The target is 3-dehydroquinate dehydratase from Bacillus cereus.

Target sequence: MKKVLLVNGPNLNRLGVREVNVYGKGTLATLEADMKQEAETMGVELECFQSNHEGAIIDRIHEAEDIYEGIILNPGAFTHYSYAIRDAIASISIPVIEVHISNIHQRESFRHESVTAAVCAGQIVGFGFYGYKLALFALMEKLREA

Starting minibinder: SKKINGRVVSDPDSNLAVGFVFFKDKPNIVLVPIMDIKTEKVEAFRAKIEDGKTATLTLKNGKTVKVKLTTDKGQKVLEVDFKDLEKLVR

All structures and outcomes here are computed rather than measured, with changes in binding reflecting how a prediction model scores each mutant's interface.

What do the binder substitutions R7N and A17W do? They are predicted to be very harmful, and the starting sequence remains the working design. Originally, binder Arg7 rests against target His105 and binder Ala17 against target Phe127. The mutant cannot be placed reliably. Tryptophan may be too large for the alanine's space, but either substitution could be responsible.

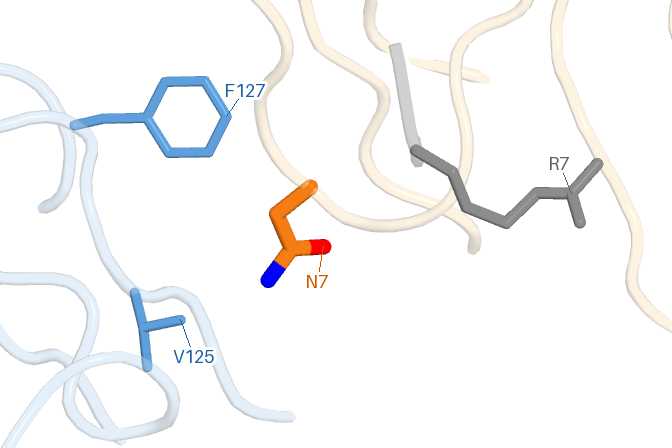
R7N is shown near target Val125 and Phe127, with the old binder overlaid on the new pose, the old side chain gray, the new one orange and target residues blue. Here and below, any dashes link polar atoms that lie close in one sampled model; some don't hold up in repeat predictions, and the text doesn't count them.

How do F22W, R46Y and K73N fare? The modelled interface deteriorates, so they are dropped. Binder Trp22 keeps the backbone hydrogen bond to target Ala121 and adds packing there and on Gly122, while binder position 73 stays peripheral. Binder Tyr46 hydrogen-bonds to target Glu141, where arginine forms salt bridges to Glu141 and Glu145. Losing that charge pairing may outweigh the added packing.

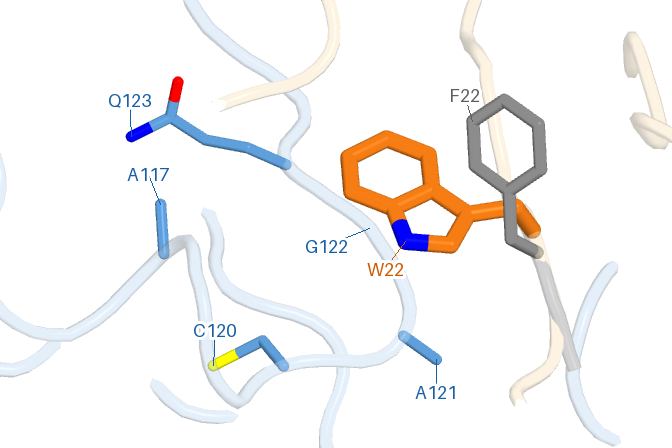
F22W is shown with target Ala117, Cys120, Ala121, Gly122 and Gln123.

What comes of K26E, M35L and V42Y? They are predicted to stabilize the complex, and this mutant becomes the working design. Reversing the charge at binder position 26 moves its salt bridge from target Glu145 to Lys142. Binder Leu35 keeps target Tyr130 and trades Lys133 for Phe137, while binder Tyr42 reaches target Met42 as well as Phe137. Fuller coverage of these hydrophobic helix residues plausibly contributes.

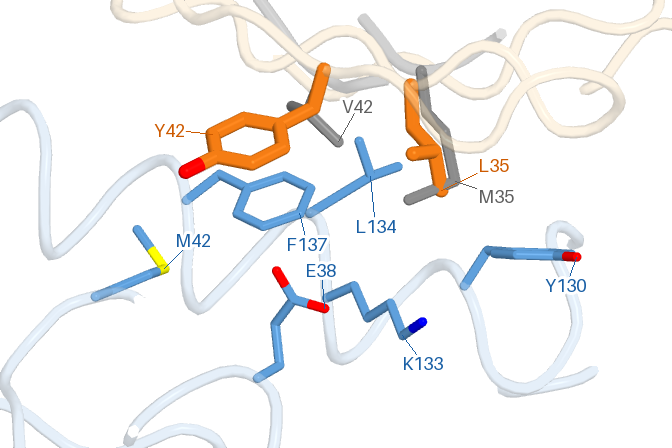
M35L and V42Y appear with target Glu38, Met42, Tyr130, Lys133, Leu134 and Phe137.

Do R7T and Q75M make a difference? They are predicted to be harmless but no help, and are not kept. Binder Thr7 still packs against target His105 and exchanges the hydrogen bond there for a backbone-mediated one with Asn103. Binder Met75 settles against target Ala117 and Gln123. These gains may be offset as binder Val8 and Ser10 leave target Phe127.

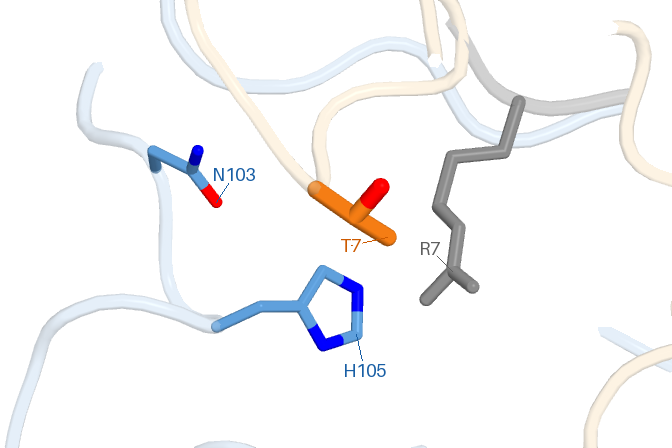
R7T is drawn beside target Asn103 and His105, with the old binder overlaid on the new pose.

What happens with F23P, L35M and Y42V? The mutant is inferior by the score and is set aside. Binder Phe23 lies against target Pro95, Leu139 and Lys142, whereas proline reaches only Lys142. The reversions cost binder position 35 its contact with target Phe137, and position 42 its contact with target Met42. Reduced hydrophobic packing is a likely cause, though the blame cannot be divided.

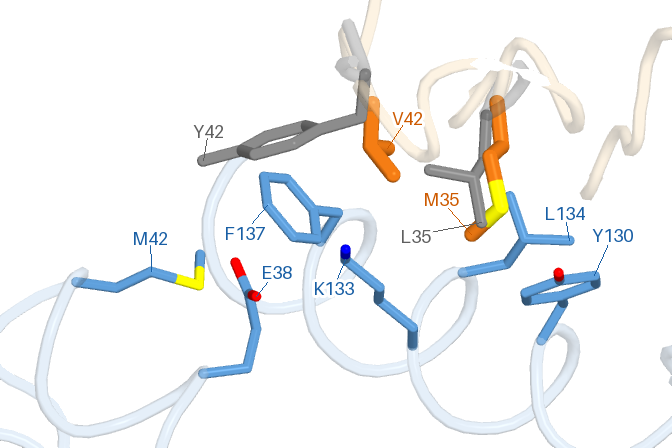
L35M and Y42V appear with target Glu38, Met42, Tyr130, Lys133, Leu134 and Phe137.

What does P33F do alone? It is predicted to destabilize the complex severely, so proline stays. Binder Pro33 sits in a strand, against Leu134 and Ala138 on a target helix. With phenylalanine there, no trustworthy pose emerges, suggesting that this closely fitted spot has no room for an aromatic ring.

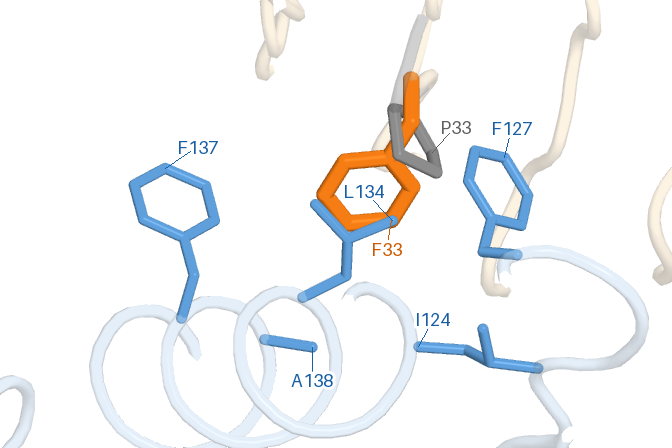
P33F is drawn with target Ile124, Phe127, Leu134, Phe137 and Ala138, with the old binder overlaid on the new pose.

And if P33F comes with D51N? Again the modelled interface deteriorates sharply, and neither is kept. Binder Asp51 is a loop residue with no consistent target contact, and the mutant's placement remains uncertain. Since P33F alone does comparable damage, it probably accounts for this result.

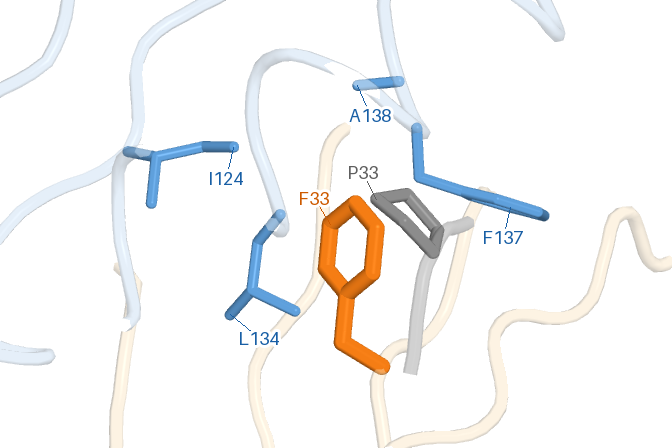
P33F is shown with target Ile124, Leu134, Phe137 and Ala138.

How does the design respond to N5W, A17Y and F23Q? The combination is far inferior by the score and is discarded. In the working design, Asn5 hydrogen-bonds to the backbone of target Ala117, Ala17 touches target Phe127 and Leu134, and Phe23 covers the patch around target Pro95. The mutant has no dependable pose to compare. An aromatic at binder position 17 is again suspect, though the other substitutions could also matter.

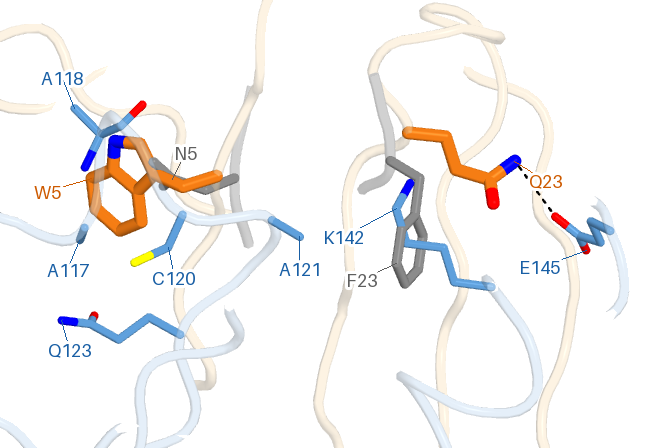
N5W and F23Q appear with target Ala117, Ala118, Cys120, Ala121, Gln123, Lys142 and Glu145.

What about R7S with V21Y? The pair is predicted to be very harmful, leaving the working design unchanged. Binder Arg7 normally hydrogen-bonds to target His105, and binder Val21 nestles among target Ile97, Ala121 and Ala138. The mutant cannot be positioned with confidence. Because the earlier mutant carrying Thr7 is tolerated, crowding by tyrosine seems the likelier cause.

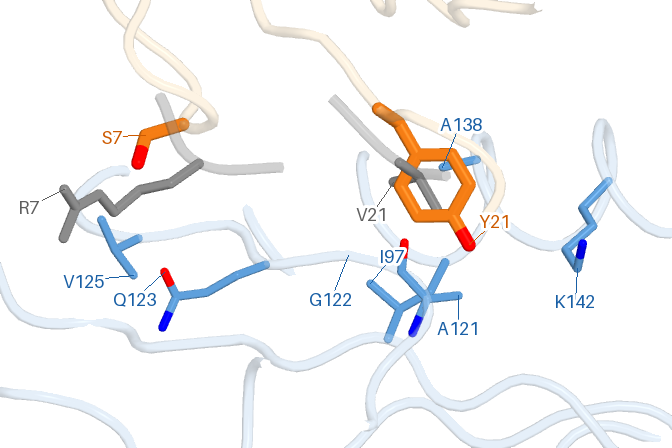
V21Y and R7S appear with target Ile97, Ala121, Gly122, Gln123, Val125, Ala138 and Lys142.

Does N5S change anything? It comes out about level by the score and is not adopted. Binder Ser5 preserves the hydrogen bond to the backbone of target Ala117 and adds one to Ala118, while binder Phe23 loses target Leu139. Either small polar side chain appears to suit this stretch of target backbone.

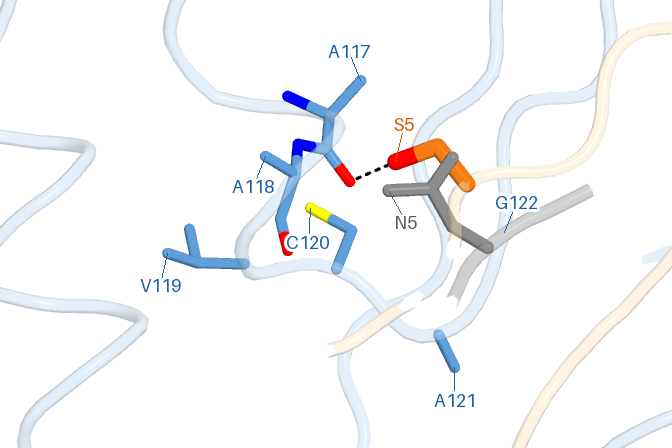
N5S is shown with target Ala117, Ala118, Val119, Cys120, Ala121 and Gly122.

Where do N5M and I37W lead? They are predicted to destabilize the complex and are dropped. Binder Met5 gives up the hydrogen bond to target Ala117 and lies against His105 and Gln123, while binder Trp37 keeps isoleucine's partner, target Tyr130. Binder Arg7 loses its packing on target His105, and binder Val8 and Ser10 leave target Phe127, so the cost may come from rearranging this segment.

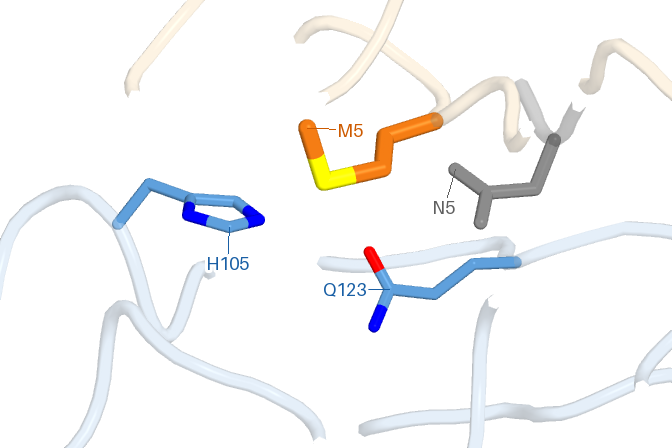
N5M is drawn beside target His105 and Gln123, with the old binder overlaid on the new pose.

What is the effect of F22V and L31M? The modelled interface improves, and both enter the working design. Binder Val22 retains the bond to target Ala121, which runs between backbones and needs no aromatic ring. Binder Met31 keeps target Lys142 but leaves Glu141. Meanwhile binder Phe23 gains target Ala121 and Ala138, so the benefit may lie in better seating of its loop.

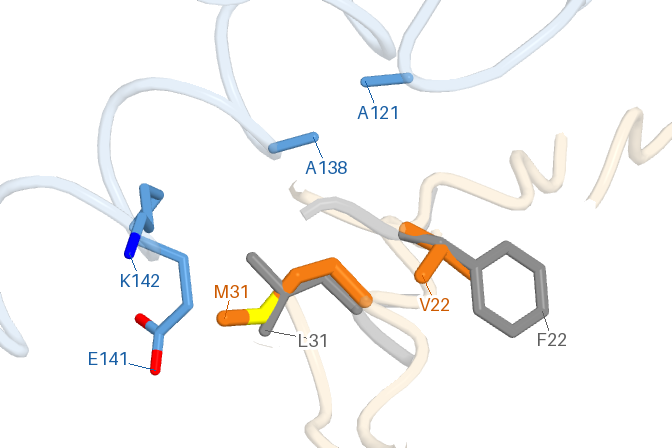
L31M and F22V appear with target Ala121, Ala138, Glu141 and Lys142.

How do R7Y, V8F and D25Q compare? The modelled interface is about as good as before, and they are not carried forward. Binder Tyr7 trades target His105 for a hydrogen bond and packing with Gln123, while binder Phe8 only grazes the target, as valine does. Binder Gln25 loses aspartate's salt bridge to target Lys142, which is apparently dispensable or compensated here.

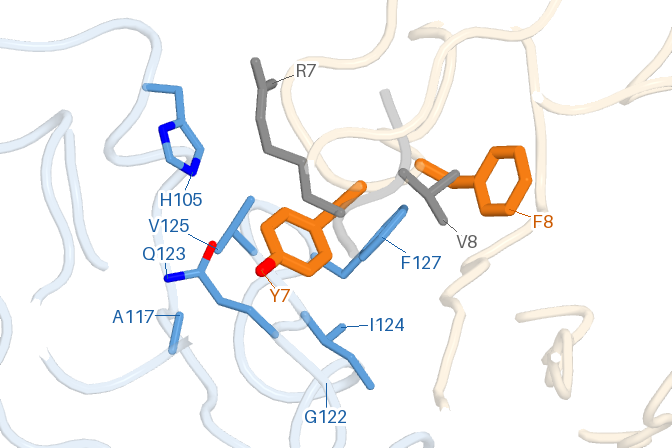
R7Y and V8F appear with target His105, Ala117, Gly122, Gln123, Ile124, Val125 and Phe127.

What follows from F23W, I37K and L69I? They are predicted to be slightly helpful and are kept. Binder Trp23 holds all of phenylalanine's partners and extends to target Ile97, although binder Val21 loses target Ile97 and Ala138. That exchange may explain why the gain is small. Binder Lys37 still leans on target Tyr130, and binder position 69 makes no lasting contact before or after.

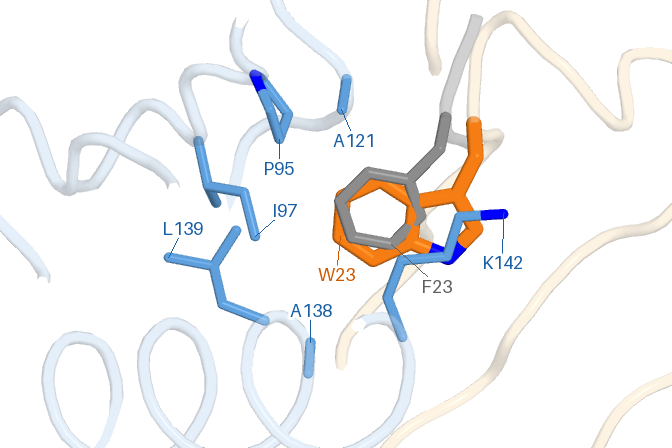
F23W is shown with target Pro95, Ile97, Ala121, Ala138, Leu139 and Lys142.

What does I4P do? The mutant is slightly superior by the score and becomes the working design. Binder Ile4 has no steady partner, and proline merely brushes target Ala118, Cys120 and Ala121. Proline might stiffen the loop, but the contacts do not explain the gain.

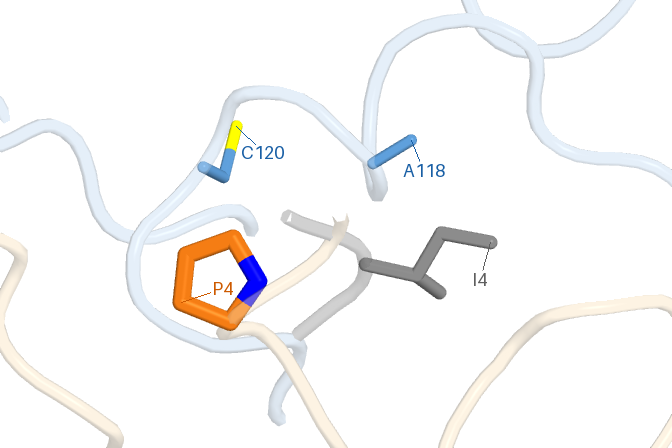
I4P is drawn beside target Ala118 and Cys120, with the old binder overlaid on the new pose.

Do E43R and L59A matter? Together they are predicted to stabilize the complex, and both are retained. Binder position 43 only skims target Phe137 with either side chain, and binder position 59 has no regular target contact. The contacts offer no explanation.

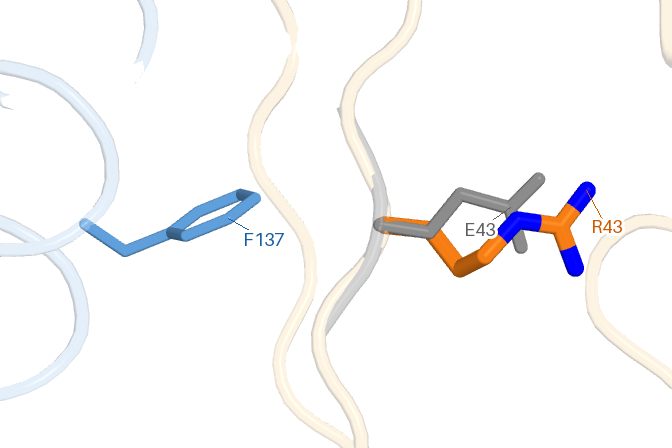
E43R is shown with target Phe137.

What happens with L35M, K37I and K73G? They are predicted to be harmless, without benefit, so the working design stands. Binder positions 35 and 37 both stay against target Tyr130, while binder Gly73 loses a glancing contact with target His112. The tyrosine ring seems to accept several kinds of aliphatic chain.

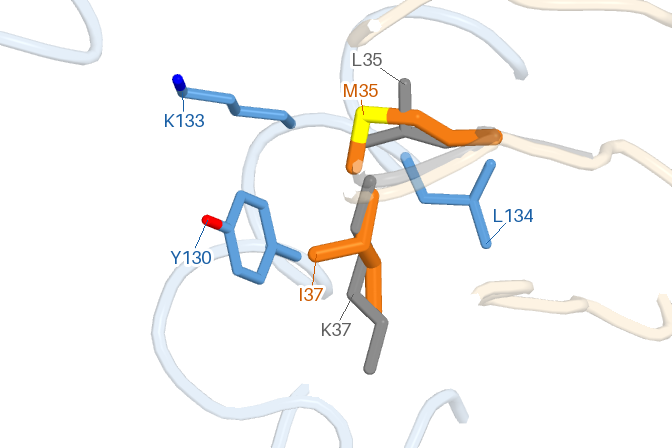
L35M and K37I appear with target Tyr130, Lys133 and Leu134.

How does R46Y fare alone? The modelled interface deteriorates, and arginine stays. Binder Arg46 packs against target Glu145 and forms a salt bridge with it, whereas tyrosine offers only a hydrogen bond. Together with the earlier mutant containing R46Y, this suggests that the acidic end of the target helix prefers a positive partner.

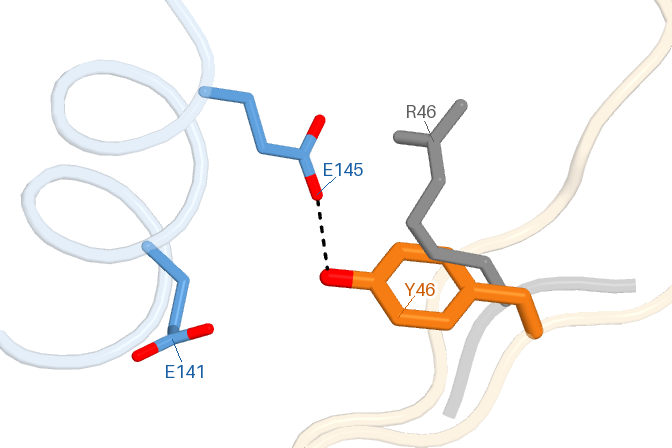
R46Y is shown with target Glu141 and Glu145.

The best design overall is the one completed by E43R and L59A, and it is far superior to the start by the score, with a confidently predicted interface. It also carries I4P, F22V, F23W, K26E, L31M, M35L, I37K, V42Y and L69I.

Final sequence: SKKPNGRVVSDPDSNLAVGFVVWKDEPNIVMVPILDKKTEKYRAFRAKIEDGKTATLTAKNGKTVKVKITTDKGQKVLEVDFKDLEKLVR

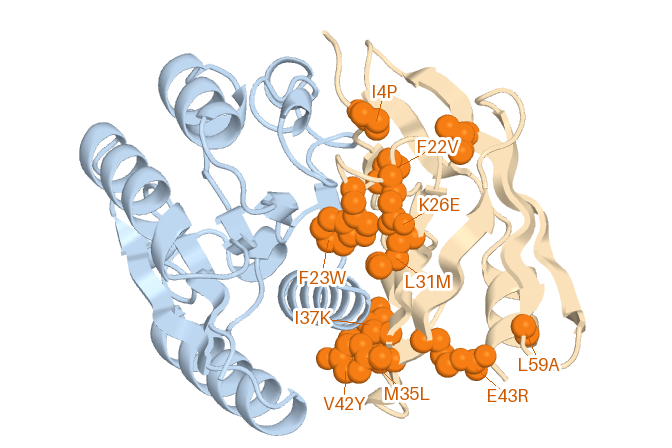
The whole final complex is shown with the target pale blue, the binder pale orange and the side chains that differ from the start as orange spheres.

The predictions favor a binder that covers the target helix from Tyr130 to Glu145 while pairing backbones with the neighboring segment, through binder Val22 to target Ala121 and binder Gly6 to target Gln123. Large aromatics appear to suit binder position 23, over target Pro95, Ile97 and Leu139, and position 42, beside target Met42 and Phe137, although neither is tested alone. Binder positions 35 and 37 accept varied side chains that can lie against target Tyr130, and a small polar residue at position 5 seems suitable. Charges are best matched, with binder Arg46 facing target Glu145 and, less certainly, an acidic binder residue near target Lys142.

The predictions also favor compact side chains where the fit is close: binder Pro33 against target Leu134 and Ala138, and probably binder Ala17 against target Phe127 and binder Val21 against target Ala121. The changes to avoid are aromatic rings at those positions, tyrosine in place of binder Arg46 and, on weaker evidence, a small or polar residue at binder position 23.